# Side-chain replacements in a minibinder against a bacterial peroxiredoxin

A phenylalanine, set in a loop just after two arginines and an isoleucine, marks the binding site on the target, a bacterial thioredoxin-dependent peroxiredoxin. The binder is a 69-residue protein with an N-terminal loop and two helices. All structures and binding effects described here are computed, so experiments might show something different.

Target sequence: MTAAVLALAALGEFAHAYPLKVGAVAPDFSAPAGDGTQFKLADYLGRKPVVLFFYPKDGTPGCTKEVCSVRDAFPEIRKFDAVVAGLSYDSVESHQRFAAKHSLPFPLLSDPDGAIAKLYGAYRRIFAKRITFVIGLDKKIAYVDLAVDPEVHGQELVKVLAGLSAEKSR

Starting binder sequence: EENFENEEPMSPEEFLEIVRDMRDEFFEPLIKDFVQAKEEGDKEGMKKSKELIEESLEKFKLLIEEFLR

In the starting design, helix 1 of the binder runs from target Arg124, Arg125 and Phe127 across to the target segment between Pro56 and Pro61. The N-terminal loop lies against target Arg125, and helix 2 borders target Lys57 and Ile126. Each step is compared with the reference, meaning the best design up to that point.

## Step 1: Glu7Tyr

Glu7Tyr leaves predicted binding essentially unchanged, so the starting design remains the reference. In the binder's loop, Glu7 forms salt bridges with target Lys118 and Arg125 and a hydrogen bond to target Tyr123, whereas tyrosine makes no lasting contact. The contacts do not explain why this loss costs so little.

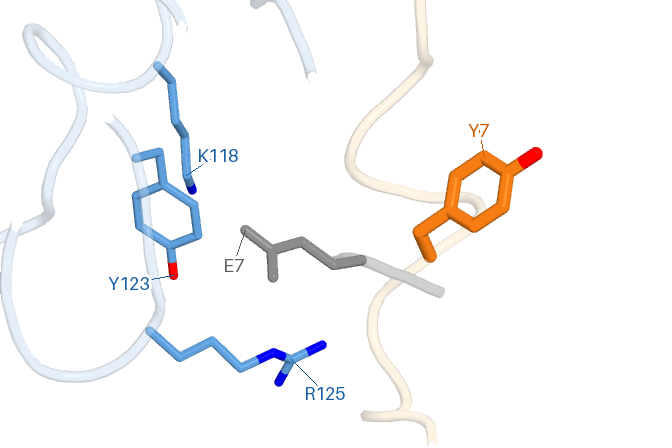
Glu7Tyr with target Lys118, Tyr123 and Arg125, showing the old side chain in gray, the new one in orange and target residues in blue. Throughout, dashed lines are the polar contacts of just the one model drawn; only those that persist from model to model count as bonds in the text.

## Step 2: Leu62Phe

Leu62Phe is predicted to be tolerated, but brings no gain and is not kept. On helix 2, the leucine only grazes target Ile126, while the larger ring rests against it. Binder Met22 also gains contact with that isoleucine as binder Lys59 and Leu63 lose theirs, which suggests that packing is merely redistributed.

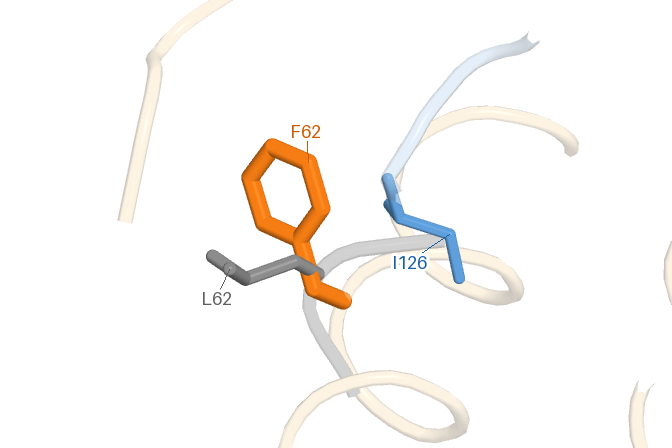
Leu62Phe beside target Ile126.

## Step 3: Asp21Trp and Glu25Gln

With Asp21Trp and Glu25Gln together, predicted affinity falls sharply, and both are discarded. In the reference, these helix 1 acids pair with target Arg124 and Arg130, respectively, and Asp21 also lies against target Phe127. The variant cannot be placed reliably on the target. Removing negative charges that face arginines is a plausible cause, although the bulk of tryptophan may contribute.

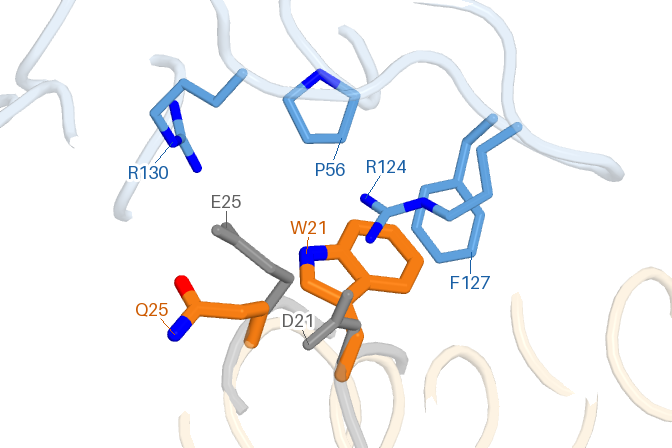
Asp21Trp and Glu25Gln overlaid on the reference pose, with target Pro56, Arg124, Phe127 and Arg130.

## Step 4: Leu30Trp

The Leu30Trp variant underperforms in silico, so leucine stays. Leu30, on helix 1, sits against target Pro61, but the binding mode with tryptophan is uncertain. The indole may be too large for a space that leucine already fills.

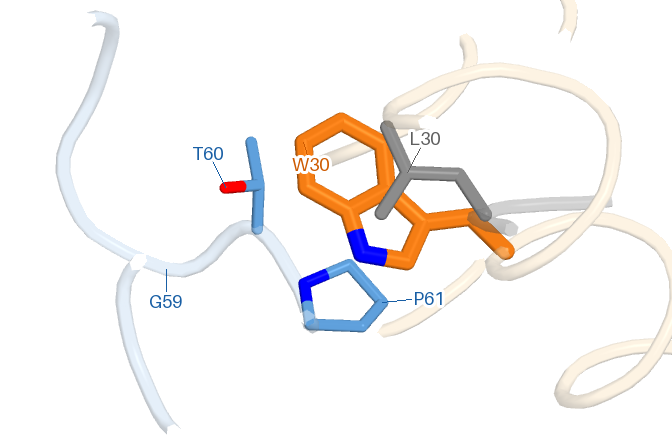
Leu30Trp near target Gly59, Thr60 and Pro61.

## Step 5: Glu2Leu

The Glu2Leu variant outperforms the starting design in silico and becomes the reference. Glu2, near the tip of the binder's loop, has no persistent partner. Leucine nestles against target Tyr89, Asp113 and Ile126, and its backbone forms a hydrogen bond with the backbone of target Pro112. A nonpolar side chain probably suits this partly hydrophobic patch better than an acid that would have to approach an aspartate, and so helps fasten the loop.

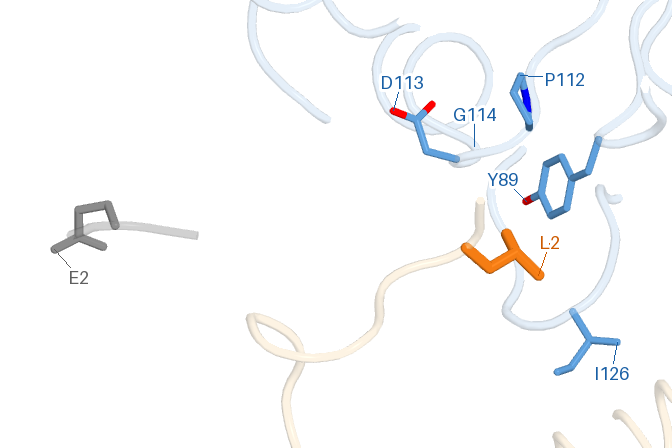
Glu2Leu with target Tyr89, Pro112, Asp113 and Ile126, the earlier binder being overlaid on the new pose.

## Step 6: Phe4Arg and Pro29Ile

Combining Phe4Arg with Pro29Ile is predicted to be severely damaging, and neither is retained. In the reference, loop residue Phe4 covers target Arg125 and Ile126, while Pro29 on helix 1 meets target Pro61. No dependable arrangement emerges for the variant. The new arginine could be repelled by target Arg125, and replacing proline could alter the shape of the helix, but the effects cannot be separated.

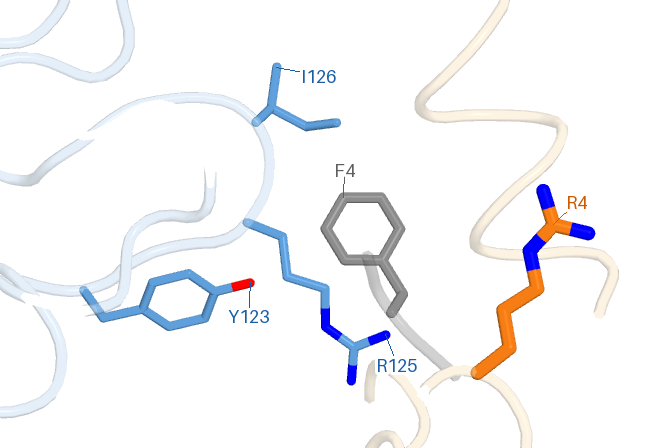
Phe4Arg superimposed on the reference pose, with target Tyr123, Arg125 and Ile126.

## Step 7: Asp33Trp

Predicted affinity rises with Asp33Trp, which joins Leu2 in the reference. The aspartate, late in helix 1, scarcely reaches target Pro61, whereas tryptophan packs against it. Aromatic faces pair well with proline rings, and this gain appears to outweigh the loss of packing between binder Glu55 and target Lys57. Tryptophan fares differently one helical turn earlier, at position 30, perhaps because there is no gap to span there.

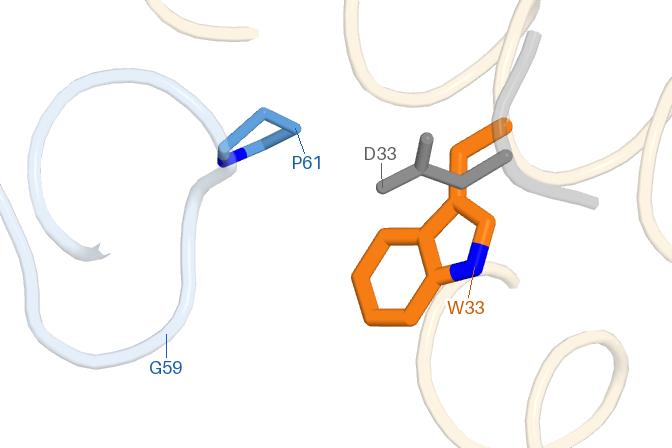
Asp33Trp beside target Gly59 and Pro61.

## Step 8: Glu7Lys and Phe26Asp

The variant carrying Glu7Lys and Phe26Asp is expected to be a much weaker binder and is set aside. In the reference, Phe26 on helix 1 lies among target Pro56, Lys57, Thr60 and Phe127, and Glu7 pairs with target Lys118 and Arg125. The variant's placement is unresolved. Either replacement could be responsible, since one puts a charge where a nonpolar ring sits and the other brings like charges together.

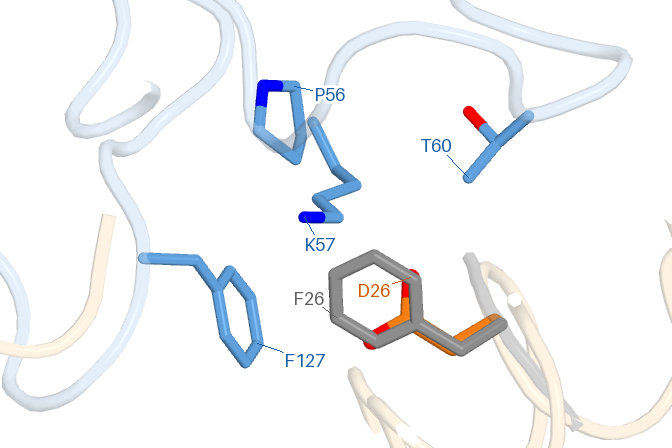
Phe26Asp overlaid on the reference pose, with target Pro56, Lys57, Thr60 and Phe127.

## Step 9: Phe4Asn and Leu52Phe

Predicted binding is reduced by Phe4Asn with Leu52Phe, and the reference stands. Asparagine gives up the contacts of Phe4 with target Arg125 and Ile126, and binder Leu2 loses touch with target Tyr89 and Asp113. On helix 2, Phe52 keeps the leucine's contact with target Gly59 and adds target Lys57. A loosened loop is the likelier cause, though neither replacement is tested alone.

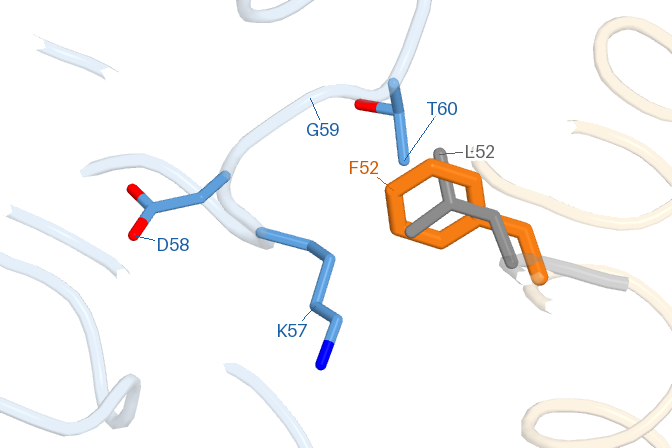
Leu52Phe alongside target Lys57, Asp58, Gly59 and Thr60.

## Step 10: Asp21Glu and Glu66Leu

The pairing of Asp21Glu and Glu66Leu is predicted to be advantageous, and both enter the reference. Glu21 preserves the aspartate's salt bridge to target Arg124 and its packing against that residue and target Phe127. Leu66, near the end of helix 2, gives up the glutamate's salt bridge and packing with target Arg125 and only brushes target Ile126.

Elsewhere, binder Glu14 now rests against target Arg125, binder Glu17 pairs with target Arg124, and binder Lys59 donates a hydrogen bond to the backbone of target Ile126, while binder Phe4 loses contact with that isoleucine. The benefit may come from this wider adjustment and cannot be assigned to either replacement.

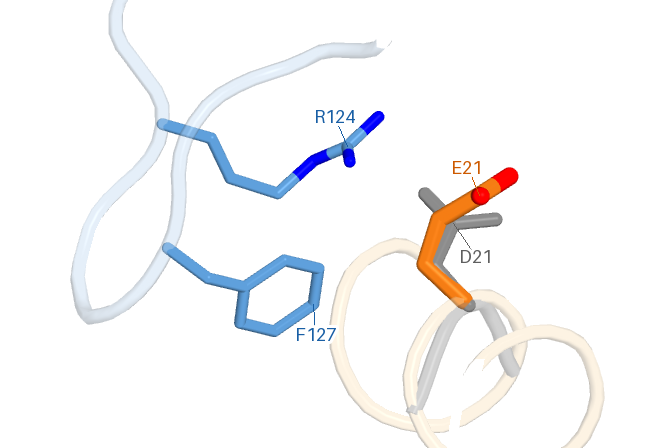
Asp21Glu with target Arg124 and Phe127.

## Step 11: Glu1Leu

Glu1Leu performs about as well as the reference in silico and is not adopted. Whether glutamate or leucine, the binder's first residue only skims target Pro112 and Asp113. Unlike its neighbor at position 2, this leucine seems to find no surface to settle on.

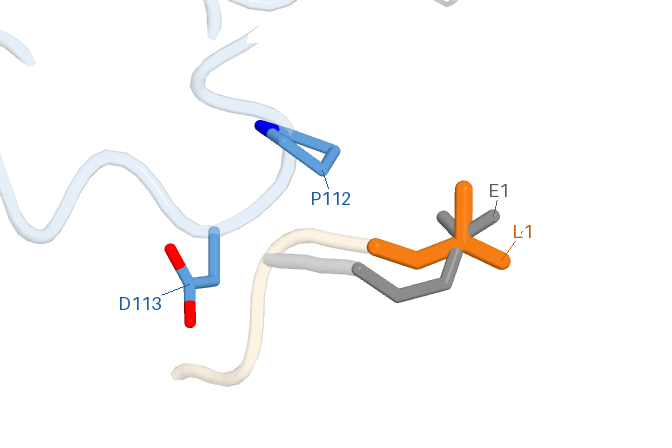
Glu1Leu near target Pro112 and Asp113.

## Step 12: Glu1Arg

With Glu1Arg, predicted binding is about the same, and the reference keeps Glu1. Arginine could in principle pair with target Asp113, but it stays at the fringe of that residue and target Pro112, as glutamate does. The chain end is probably too mobile for its charge to matter.

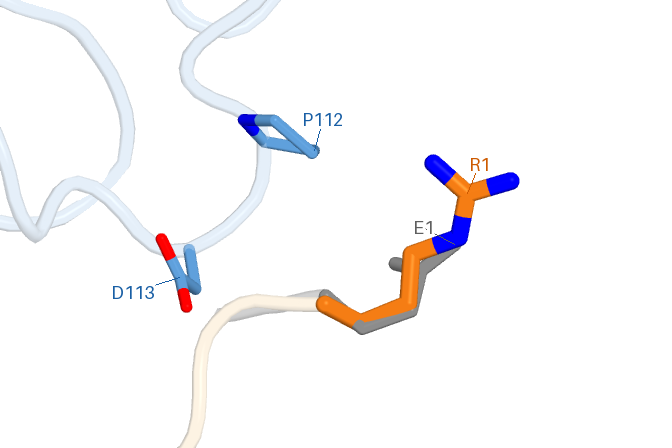
Glu1Arg near target Pro112 and Asp113.

## Step 13: Glu7Tyr and Glu8Tyr

Glu7Tyr and Glu8Tyr together lower predicted affinity and are not carried forward. Tyr7 loses the glutamate's links to target Lys118, Tyr123 and Arg125. Tyr8 retains a backbone hydrogen bond to target Arg125 and adds packing against it. Binder Leu2 also parts from target Tyr89, Pro112 and Asp113, suggesting that the disturbance spreads along the binder's loop.

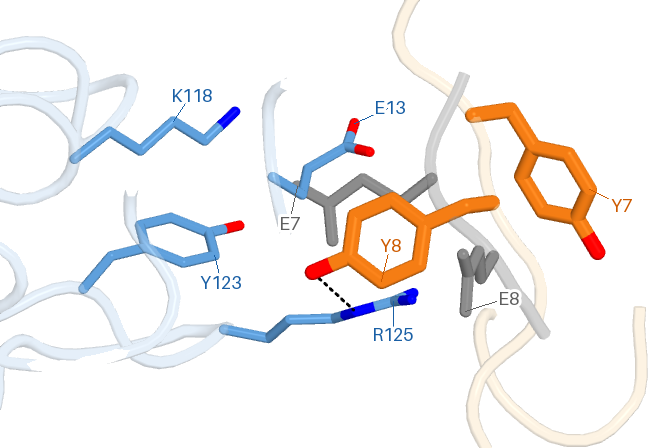
Glu7Tyr and Glu8Tyr with target Glu13, Lys118, Tyr123 and Arg125.

## Step 14: Glu14Arg and Pro29Ile

Glu14Arg combined with Pro29Ile underperforms by a wide margin in silico, and the pair is dropped. On helix 1 of the reference, Glu14 forms a salt bridge with target Arg125 and Pro29 touches target Pro61. The modelled complex is too uncertain to give new contacts. Reversing a charge opposite an arginine is a likely penalty, but Pro29Ile also features in the large loss at step 6 and may share responsibility.

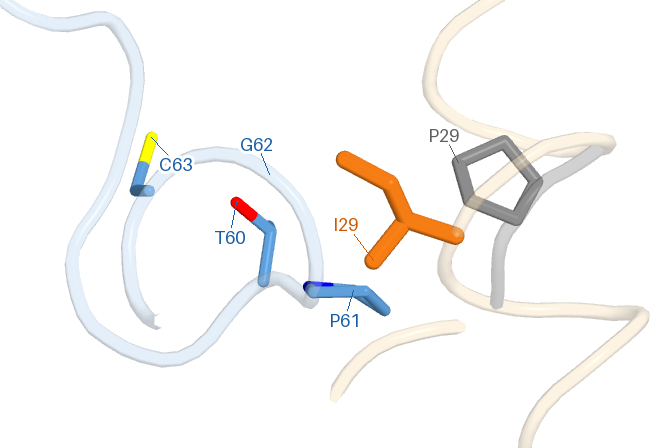
Pro29Ile superimposed on the reference pose, with target Thr60, Pro61, Gly62 and Cys63.

## Step 15: Phe26Val

Phe26Val greatly reduces predicted binding, so phenylalanine is retained. The ring spans target Pro56, Lys57, Thr60 and Phe127, of which valine reaches only Phe127. Binder Ile18 loses target Phe127, binder Glu25 loses target Pro56, and binder Lys59 loses its hydrogen bond, although binder Leu30 gains target Thr60. Valine appears too small to bridge these two stretches of the target.

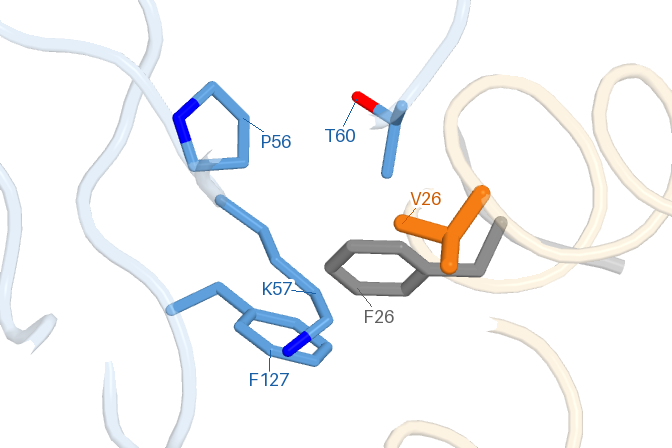
Phe26Val among target Pro56, Lys57, Thr60 and Phe127.

## Step 16: Leu63Phe

Leu63Phe is expected to give a far weaker binder and is rejected. On helix 2, phenylalanine presses against target Ile126, which the leucine hardly reaches. However, the salt bridge from binder Glu17 to target Arg124 disappears, as does the hydrogen bond from binder Lys59 to the backbone of target Ile126. The extra bulk may wedge the target loop away from these polar partners.

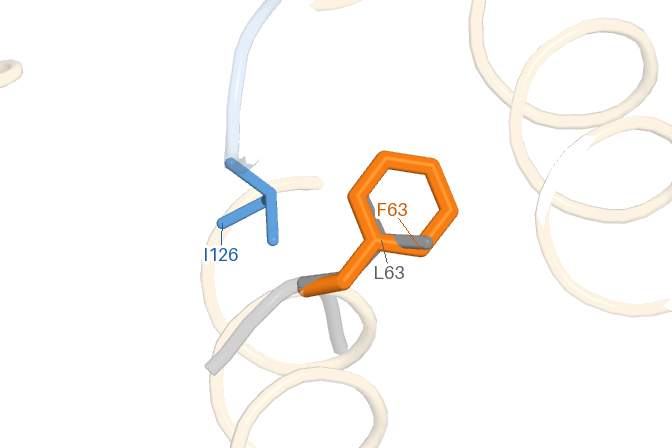
Leu63Phe beside target Ile126.

## Step 17: Glu7Tyr

On the current reference, Glu7Tyr is predicted to be damaging and is not kept. Tyrosine trades the glutamate's bonds to target Lys118, Tyr123 and Arg125 for a glancing contact with that arginine. Binder Pro9 gains a backbone hydrogen bond to target Arg125, but binder Leu2 detaches from target Tyr89, Pro112 and Asp113.

The same replacement is tolerated in step 1, before Leu2 and the other retained replacements are present, so Glu7 may matter because it holds the loop where Leu2 can dock. This effect could also account for step 13.

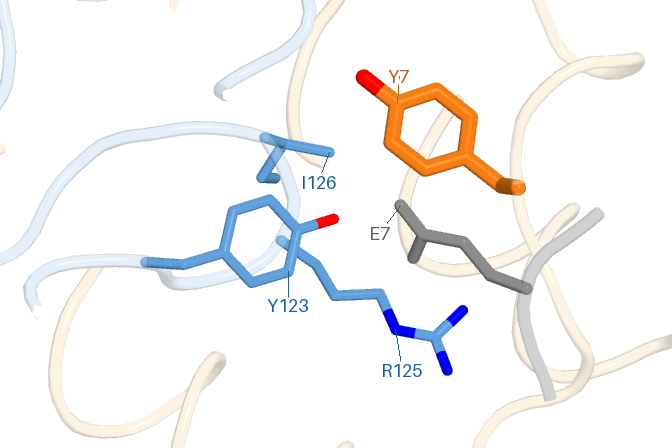
Glu7Tyr with target Tyr123, Arg125 and Ile126, the earlier binder being overlaid on the new pose.

## Step 18: Glu1Arg and Glu25Asp

Predicted affinity falls steeply with Glu1Arg and Glu25Asp, leaving the reference as it is. Position 1 remains peripheral, and Glu1Arg alone is neutral in step 12, which points to Glu25Asp. Glu25 lies against target Pro56 and forms a salt bridge with target Arg130. Aspartate has the same charge but is one methylene shorter, apparently too short for either interaction. The salt bridge of binder Glu17 and the hydrogen bond of binder Lys59 are lost too.

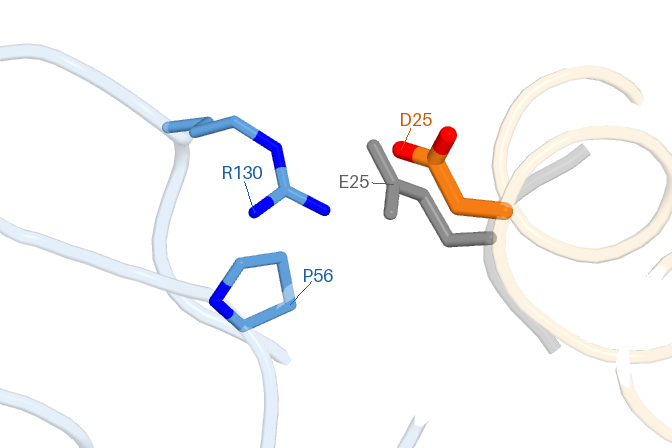
Glu25Asp with target Pro56 and Arg130.

## Step 19: Phe26His

Phe26His is predicted to be highly damaging and is not adopted. Histidine keeps contact with target Phe127 but loses target Pro56, Lys57 and Thr60. Nearby packing is reshuffled: among other changes, binder Ile18 exchanges target Phe127 for target Arg125, and binder Glu25 leaves target Pro56. Taken with the valine result, this suggests that the position needs both the size and the nonpolar character of phenylalanine.

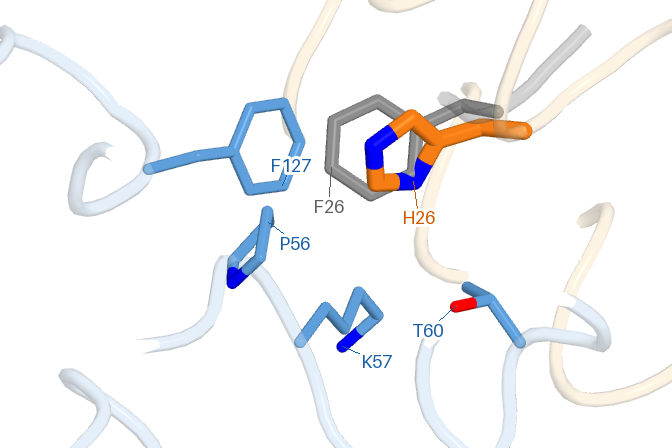
Phe26His among target Pro56, Lys57, Thr60 and Phe127.

## Glu2Leu, Asp21Glu, Asp33Trp and Glu66Leu combined

The best design is the reference established in step 10. It carries these four replacements and far outperforms the starting design in silico, with a confidently modelled interface.

Final binder sequence: ELNFENEEPMSPEEFLEIVREMRDEFFEPLIKWFVQAKEEGDKEGMKKSKELIEESLEKFKLLIELFLR

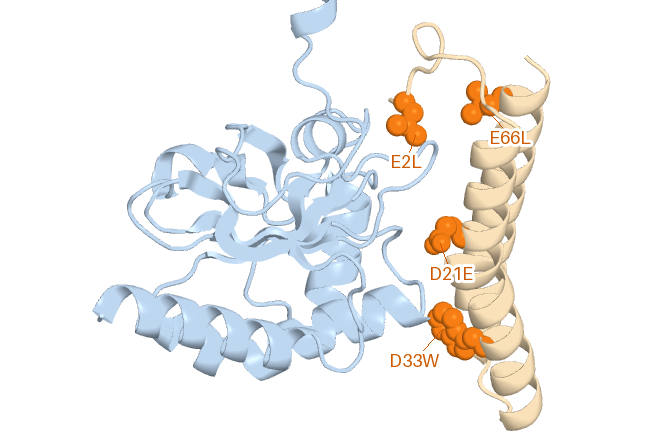
The final complex, with the target in pale blue, the binder in pale orange and side chains that differ from the start as orange spheres.

## What the predictions favor at this site

At the center of the interface, the predictions favor phenylalanine at binder position 26, linking target Phe127 to target Pro56, Lys57 and Thr60. They also favor a hydrophobic anchor at each end: Leu2 against target Tyr89 and Ile126, and Trp33 against target Pro61. Binder Phe4, Ile18, Met22, Pro29 and Leu30 supply further nonpolar contact, though of these only Leu30 is tested alone.

Around this packing, the target's basic residues are best met by acids with enough reach. The evidence is clearest for Glu25 opposite target Arg130 and, in the later reference, for Glu7 opposite target Lys118 and Arg125. Binder Glu14 and Glu21 fit the same pattern, but their support comes from paired replacements. Position 1 accepts leucine or arginine, and position 62 accepts phenylalanine in the starting design, without predicted gain.

The predictions argue against smaller or more polar residues at binder position 26, a shorter acid at 25, bulky aromatics at 30 and 63 and, less certainly, positive charges facing the target's arginines.